User: How can a nanobody grip a surface where acidic side chains lie among hydrophobic patches and exposed backbone? The target is a bacterial thioesterase.

Target sequence: MQKIFFDLEIYSYQIDFIGHVNNAVYINWMEIGRTKLLEAVGMPTHEIFKQGFAPVLIQTSITYKSPLYLGERVQVESWLSELRNASATLQFRFYNPKKALAAEGVQKGLFVDTQTMRPKRLTPEERALFNSYLDQSV

Starting nanobody: QVQLVESGGGLVQAEGSLRLSCLVSGDVGSIYAMGWYRQAPGKQREFVARIFSSGRIYYADSVRGRFTISKDNSKKTLYLQMGSLQPEDTAVYYCRLVSKLSYWGQGTQVTVSS

Modelled complex:
């Protein structure tokens, strides 16, 4: 199983007055990860939109374990824990520079028909594009 | 062992053409899709074209109308016919095969001079 890995820089505007990365910043970081996953499987959002469907989010969950600080780099890993006919569940882990788990996130997404905004089932062939990033051990 | 070997890359003048080939060997099992990706220096690998086992074909906007993907099942070969080449098409081109797992070739260099 492959994962998406990327590094993030922390900027001063992301820091709350206590000196920690603001909790909402992690949602933006998860969007970066979703974008990278879709690009890696050959389904970038601007291309699939022209084909009549798009991903939308239906749920986000975040667990904050330890703070992140200005001057640190964040290492992110992301993968799929579940893939259904029209939906997928993404996992995110955020590591501090000491490689300790600082936060983890879960997002559930849905593919929709862009004209009706109703769920669009992926074909078996379309689902197979995600196979390398799907954790099948569970 | 599954192996994908790309060939057909090279140096070509702008507005020129190239045909890339990707020879598949080994026991791949059920094939769901095959496709081409490219990576220019300093950029992330990007999608170029895909053909599903059903025959459905998709292209990135940047290549639509200029590139044609095809396959020959008897020769176990995937093709990318590239026409009207521009300098921004310069990249290493990778073949991808999607089965139970995803397999990649080693890449072939395409260089388009102005």
């Amino acid at each position: 199983m492959q994962k998406i890995f990327f590094d993030l820089e922390i900027y001063s505007y992301q820091i709350d007055f206590i000196g920690h990365v603001n909790n909402a910043v992690y949602i933006n970081w998860m969007e970066i990860g979703r974008t990278k996953l879709l690009e890696a499987v050959g389904m970038p959002t601007h291309e699939i939109f022209k084909q009549g469907f798009a991903p939308v989010l239906i749920q986000t969950s975040i667990t904050y374990k330890s703070p992140l600080y200005l001057g640190e780099r964040v290492q992110v890993e992301s993968w799929l824990s579940e893939l259904r006919n029209a939906s997928a569940t993404l996992q995110f882990r955020f590591y501090n520079p000491k490689k300790a788990l600082a936060a983890e996130g879960v997002q559930k997404g849905l593919f929709v028909d862009t004209q009706t905004m109703r769920p669009k089932r992926l074909t078996p062939e379309e689902r197979a594009l995600f196979n390398s990033y799907l954790d099948q051990s569970v | 062992q599954v192996q994908l070997v790309e060939s057909g890359g090279g140096l070509v003048q702008a507005e020129g053409s190239l045909r890339l080939s990707c020879l598949v060997s080994g026991d791949v099992g059920s094939i769901y899709a095959m496709g081409w990706y490219r990576q220019a220096p300093g950029k992330q690998r990007e999608f170029v074209a895909r053909i599903f086992s059903s025959g459905r074909i998709y292209y990135a906007d940047s290549v639509r109308g200029r590139f044609t993907i095809s396959k020959d099942n008897s020769k176990k070969t995937l093709y990318l016919q590239m026409g009207s080449l521009q300098p921004e098409d310069t990249a290493v081109y990778y073949c991808r095969l999607v089965s139970k797992l995803s397999y990649w070739g080693q890449g072939t260099q395409v260089t388009v001079s102005s």

Advisor: It has to cover the hydrophobic patches while giving buried polar groups a partner. All structures and outcomes here are computed, not measured. Numbering runs sequentially along each chain, without an antibody scheme. Each mutant is compared with the parent, the best design so far.

User: What does S99->T do in the binder's CDR3?

Advisor: Predicted binding is essentially unchanged. Serine and threonine both just graze target N131, so the extra methyl seems to have little to engage. The parent keeps S99.

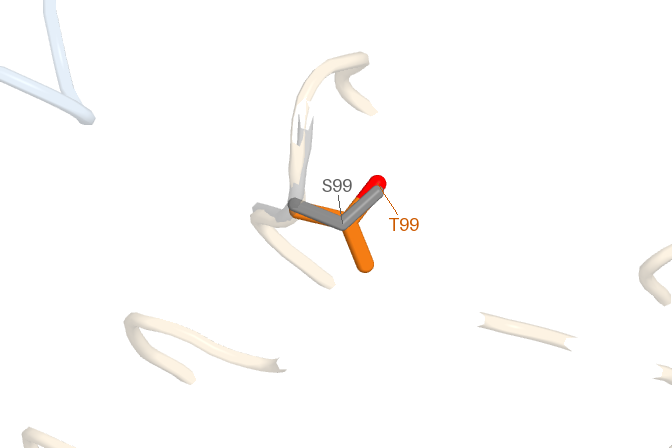
S99->T, with no target residue near enough to draw; close-ups show old side chains in gray, new ones in orange and target residues in blue. Each close-up shows one of several predicted models, with close polar atoms joined by dashes; the description keeps to bonds found in a majority of the models.

User: What about F52->Y + L101->D?

Advisor: Predicted affinity falls. In CDR2, F52 rests against target E125, E126 and L129, while L101 in CDR3 only brushes target S132. The mutant cannot be placed reliably. The added hydroxyl or the new charge might be responsible, and neither is kept.

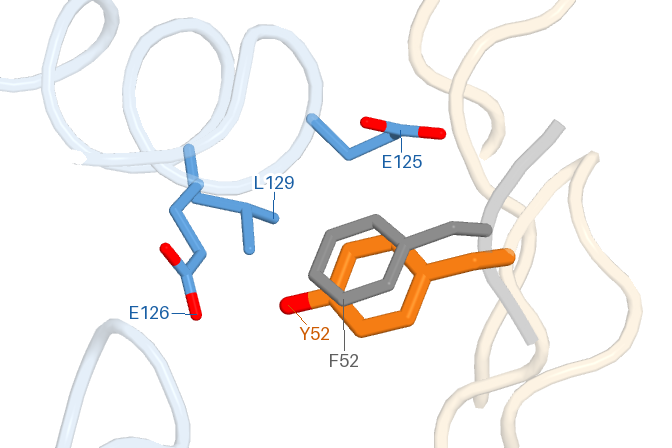
F52->Y beside target E125, E126 and L129.

User: And F52->A + R56->G?

Advisor: Predicted binding is much weaker, so the parent stays. The changes remove both the ring covering target L129 and a CDR2 salt bridge to target E126. No dependable binding geometry emerges, and the two losses cannot be weighed separately.

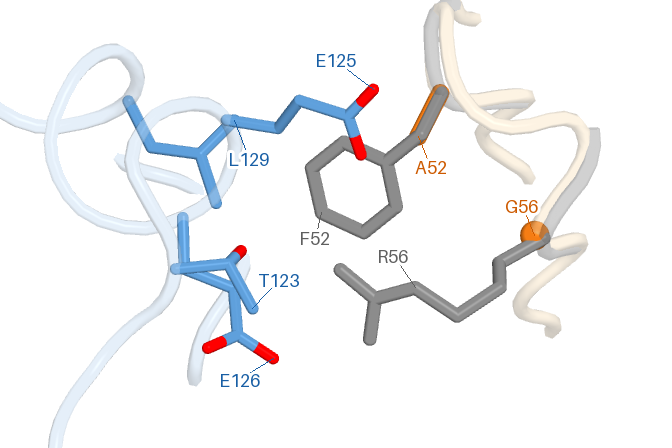
F52->A + R56->G, laid onto the parent's pose, with target T123, E125, E126 and L129.

User: How does L101->R + S102->D fare?

Advisor: The modelled interface improves, making this the new parent. Binder S102 hydrogen-bonds to target S132 through its backbone, whereas D102 uses its side chain. R101 has no lasting target contact. The carboxylate may be a good partner for that serine, but the credit belongs to the pair.

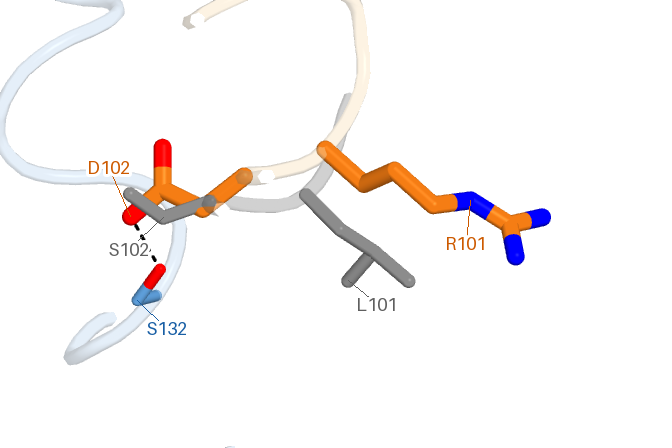
L101->R + S102->D near target S132.

User: What happens with F52->L + D102->S?

Advisor: The predicted effect is strongly negative, and both are dropped. The mutant gives up the ring against target E125, E126 and L129 and the aspartate bonded to target S132, and its placement is uncertain. Leucine is hydrophobic but may not replace a flat aromatic face, though the reversion could also contribute.

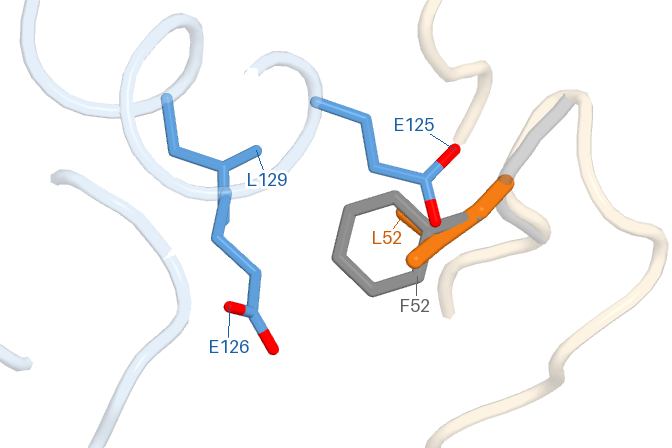
F52->L, laid onto the parent's pose, with target E125, E126 and L129.

User: And F52->H + Y59->K?

Advisor: The modelled interaction gets much weaker, leaving the parent in place. Histidine puts a smaller, polar ring where F52 meets target L129, and lysine replaces a CDR2 tyrosine that skims target E47. No reliable complex results. A preference for phenylalanine would fit all these replacements of F52, but each comes with a second change.

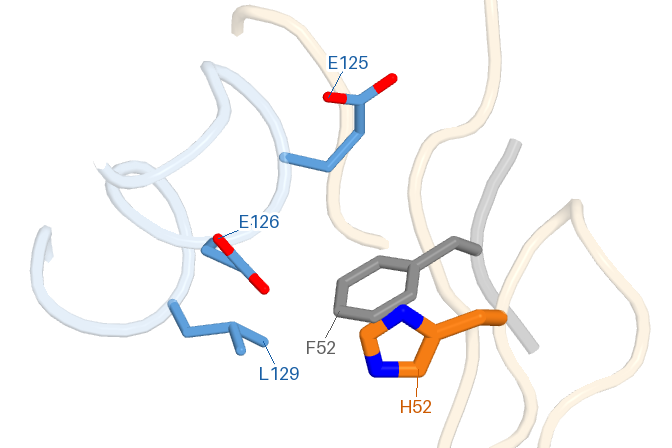
F52->H beside target E125, E126 and L129.

User: What does R56->P + I57->T do?

Advisor: Predicted affinity rises, and both are carried forward. The parent's R56 forms salt bridges with target E125 and E126, yet neither P56 nor T57 holds a target contact, and position 57 has none beforehand.

Elsewhere, binder Y37 gains a hydrogen bond to the target G42 backbone, the S99 backbone bonds to target N131, and S53 switches from side chain to backbone in bonding to target E125. Proline may stiffen CDR2 in a useful shape, although that is an inference. The salt bridges appear dispensable.

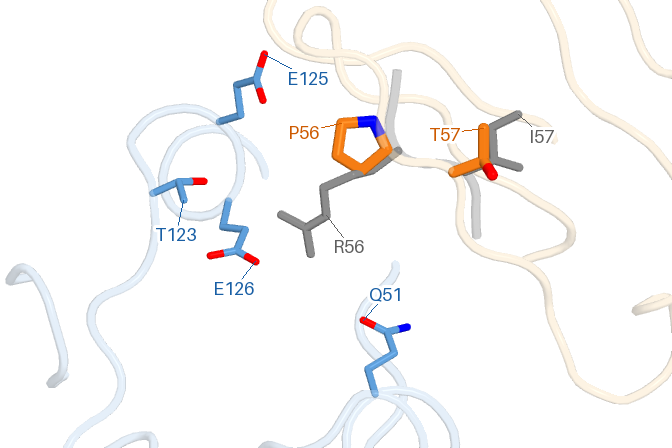
R56->P + I57->T with target Q51, T123, E125 and E126.

User: What about V98->I + K100->Y?

Advisor: The modelled interface deteriorates sharply, so neither is retained. In CDR3, V98 nestles against target A128 and L129, while K100 hardly reaches target N131. The mutant has no trustworthy placement. Isoleucine may crowd the valine's spot, but the tyrosine could matter too.

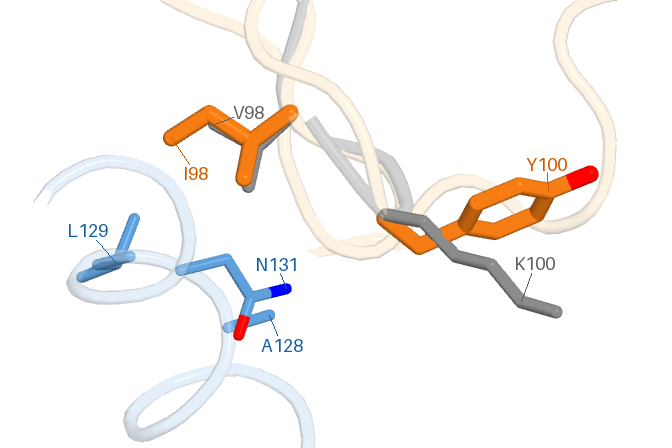
V98->I + K100->Y, laid onto the parent's pose, with target A128, L129 and N131.

User: And R50->F?

Advisor: Predicted binding is far weaker, and the parent is unchanged. R50 in CDR2 hydrogen-bonds to the target G42 backbone and leans on target L129. With phenylalanine, the complex is poorly defined. A rigid, nonpolar ring may fit badly beside exposed backbone.

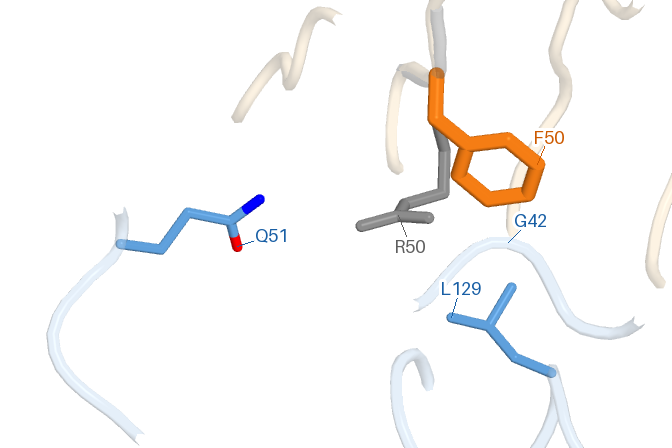
R50->F, laid onto the parent's pose, with target G42, Q51 and L129.

User: How does G29->S + D102->S fare?

Advisor: The predicted effect is negative, so G29 and D102 stay. Position 29 in CDR1 has no steady contact with either side chain, and S102 still hydrogen-bonds to target S132. Binder R96 loses its packing against target V41, but the contacts do not reveal which change causes the decline.

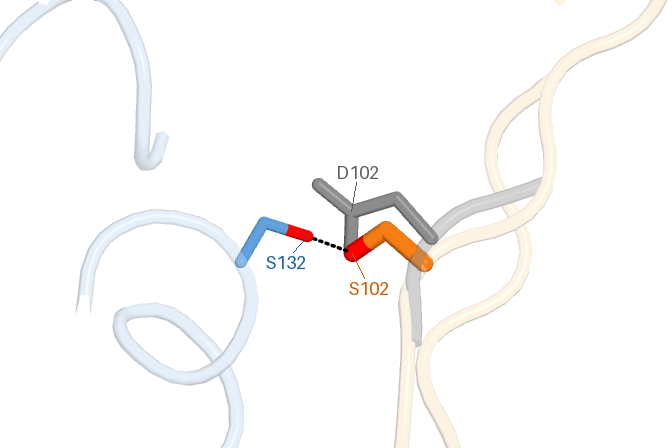
D102->S beside target S132.

User: What happens with S53->F + R96->H?

Advisor: Predicted affinity falls steeply, and both are discarded. In CDR3, R96 hydrogen-bonds to the backbone of target V41 and L129, while the shorter histidine keeps no stable contact. Binder F53 merely grazes target E125, losing the backbone hydrogen bond that S53 makes.

The nanobody also shifts. Its Y37 and R50 trade bonds with target G42 for the backbone of target A40 and V41, respectively, and its Q44 reaches the backbone of target F5. These apparently fail to compensate.

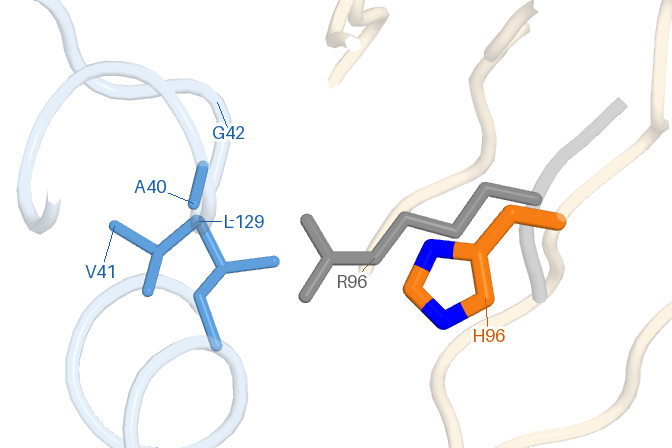
R96->H with target A40, V41, G42 and L129.

User: And Y32->F + S54->D?

Advisor: The modelled interaction gets far weaker, so the parent stands. Y32 in CDR1 lies against target E125 and A128, and S54 in CDR2 bonds to target E125 through both backbone and side chain. The mutant's position is unresolved. Aspartate plausibly repels that glutamate, though the missing tyrosine hydroxyl may also count.

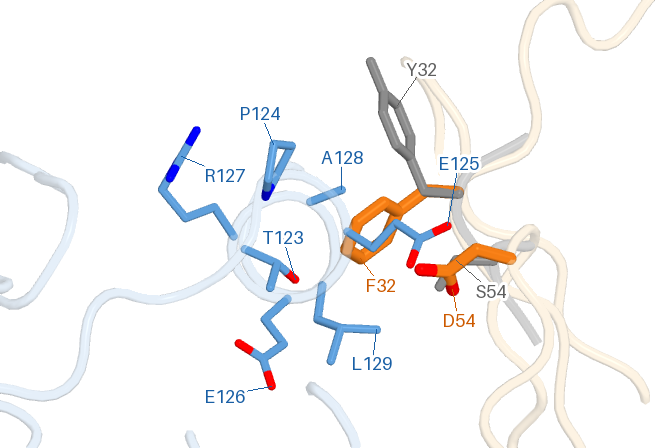
Y32->F + S54->D, laid onto the parent's pose, with target T123, P124, E125, E126, R127, A128 and L129.

User: What does R50->N do?

Advisor: Predicted binding is much stronger, and this becomes the parent. Asparagine only lightly touches target G42 and L129, giving up arginine's hydrogen bond and packing. Binder Y37 moves from target G42 to bond with the A40 backbone, Q44 bonds to the target F5 backbone, and Y32 gains contact with target P124. S53 loses its backbone bond to target E125.

A small polar side chain may let the surfaces settle together better than arginine or phenylalanine does. The new Y37 and Q44 bonds are probably not enough by themselves, since they also appear with S53->F + R96->H.

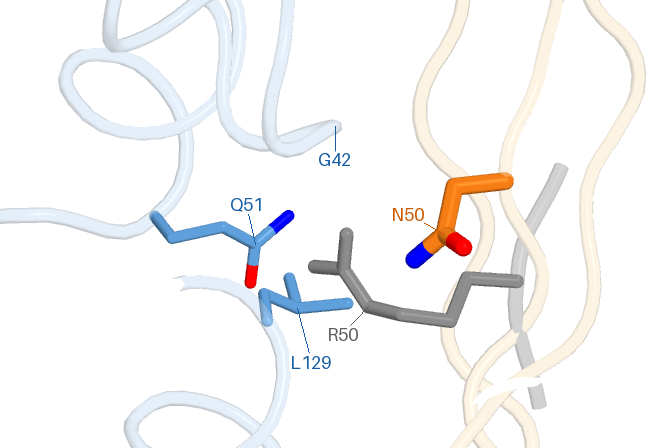
R50->N with target G42, Q51 and L129.

User: What about V98->L?

Advisor: The predicted effect is strongly negative, so V98 stays. Valine fits against target A128 and L129, whereas leucine leaves no convincing binding arrangement. This single change suggests a space too tight for another carbon, which would also fit the isoleucine mutant.

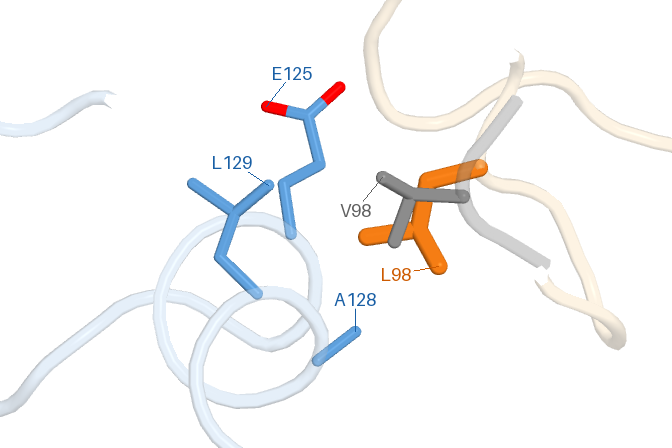
V98->L with target E125, A128 and L129.

User: And Y58->L + Y59->T?

Advisor: The modelled interface deteriorates greatly, and neither is kept. In CDR2, Y58 spreads across target M43, P44, E47, I48 and Q51, but leucine retains only Q51. Position 59 loses its backbone hydrogen bonds to target H46 and E47, and binder D61 ends up near the like-charged E47. The tyrosines together seem to seat this edge of the interface.

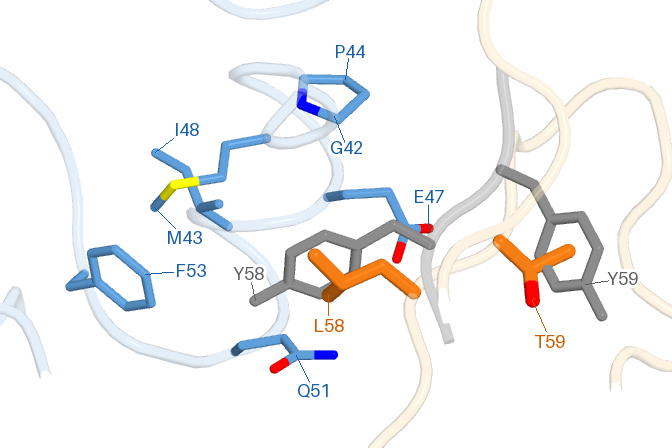
Y58->L + Y59->T with target G42, M43, P44, E47, I48, Q51 and F53.

User: How does Y58->N + R96->Q fare?

Advisor: Predicted affinity drops sharply, so the parent remains. Both the broad ring over the target's M43 to Q51 patch and the arginine bonded to target V41 and L129 are gone, and the mutant cannot be positioned with confidence. The shorter amides probably lack the area and reach, but their effects are not separable.

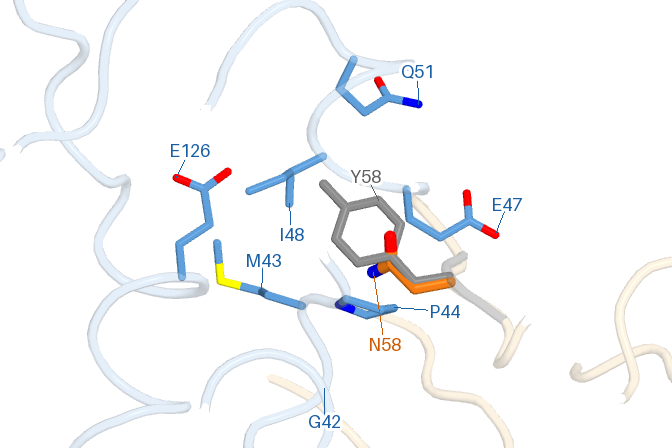
Y58->N, laid onto the parent's pose, with target G42, M43, P44, E47, I48, Q51 and E126.

User: Which design is best overall, and what does this target want?

Advisor: The best carries R50->N + R56->P + I57->T + L101->R + S102->D. Its predicted binding is much stronger than the starting nanobody's, with a confidently modelled interface.

Final sequence: QVQLVESGGGLVQAEGSLRLSCLVSGDVGSIYAMGWYRQAPGKQREFVANIFSSGPTYYADSVRGRFTISKDNSKKTLYLQMGSLQPEDTAVYYCRLVSKRDYWGQGTQVTVSS

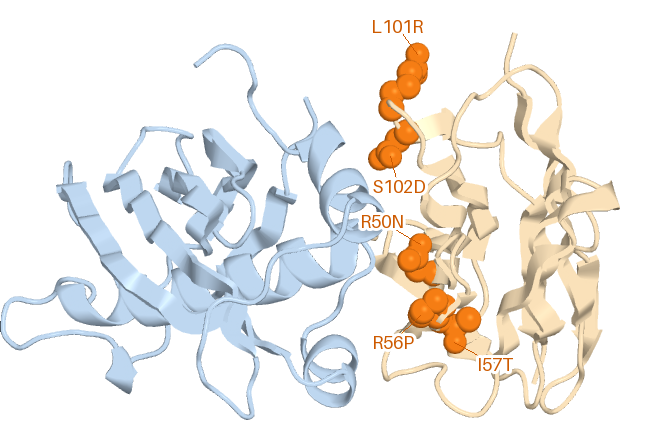
The whole final complex, with the target pale blue, the binder pale orange and side chains that differ from the start as orange spheres.

Against the target's P124 to S132 helix, the predictions favor aromatic Y32 and F52, compact V98, neutral S54 bonding to target E125, and D102 bonding to target S132. They favor the long R96 for reaching the backbone of target V41 and L129, and tyrosines at binder 58 and 59 along the target's M43 to Q51 stretch. The framework adds backbone-directed bonds from Y37 and Q44, packing from F47, and a salt bridge from R64 to target E47. Binder position 50 does best small and polar, and P56 with T57 is preferred despite the lost salt bridges.

The predictions argue against phenylalanine at binder 50 and extra bulk at 98. With less certainty, because those changes come in pairs, they also disfavor replacing F52, shortening Y58 or R96, and placing an acid beside target E125.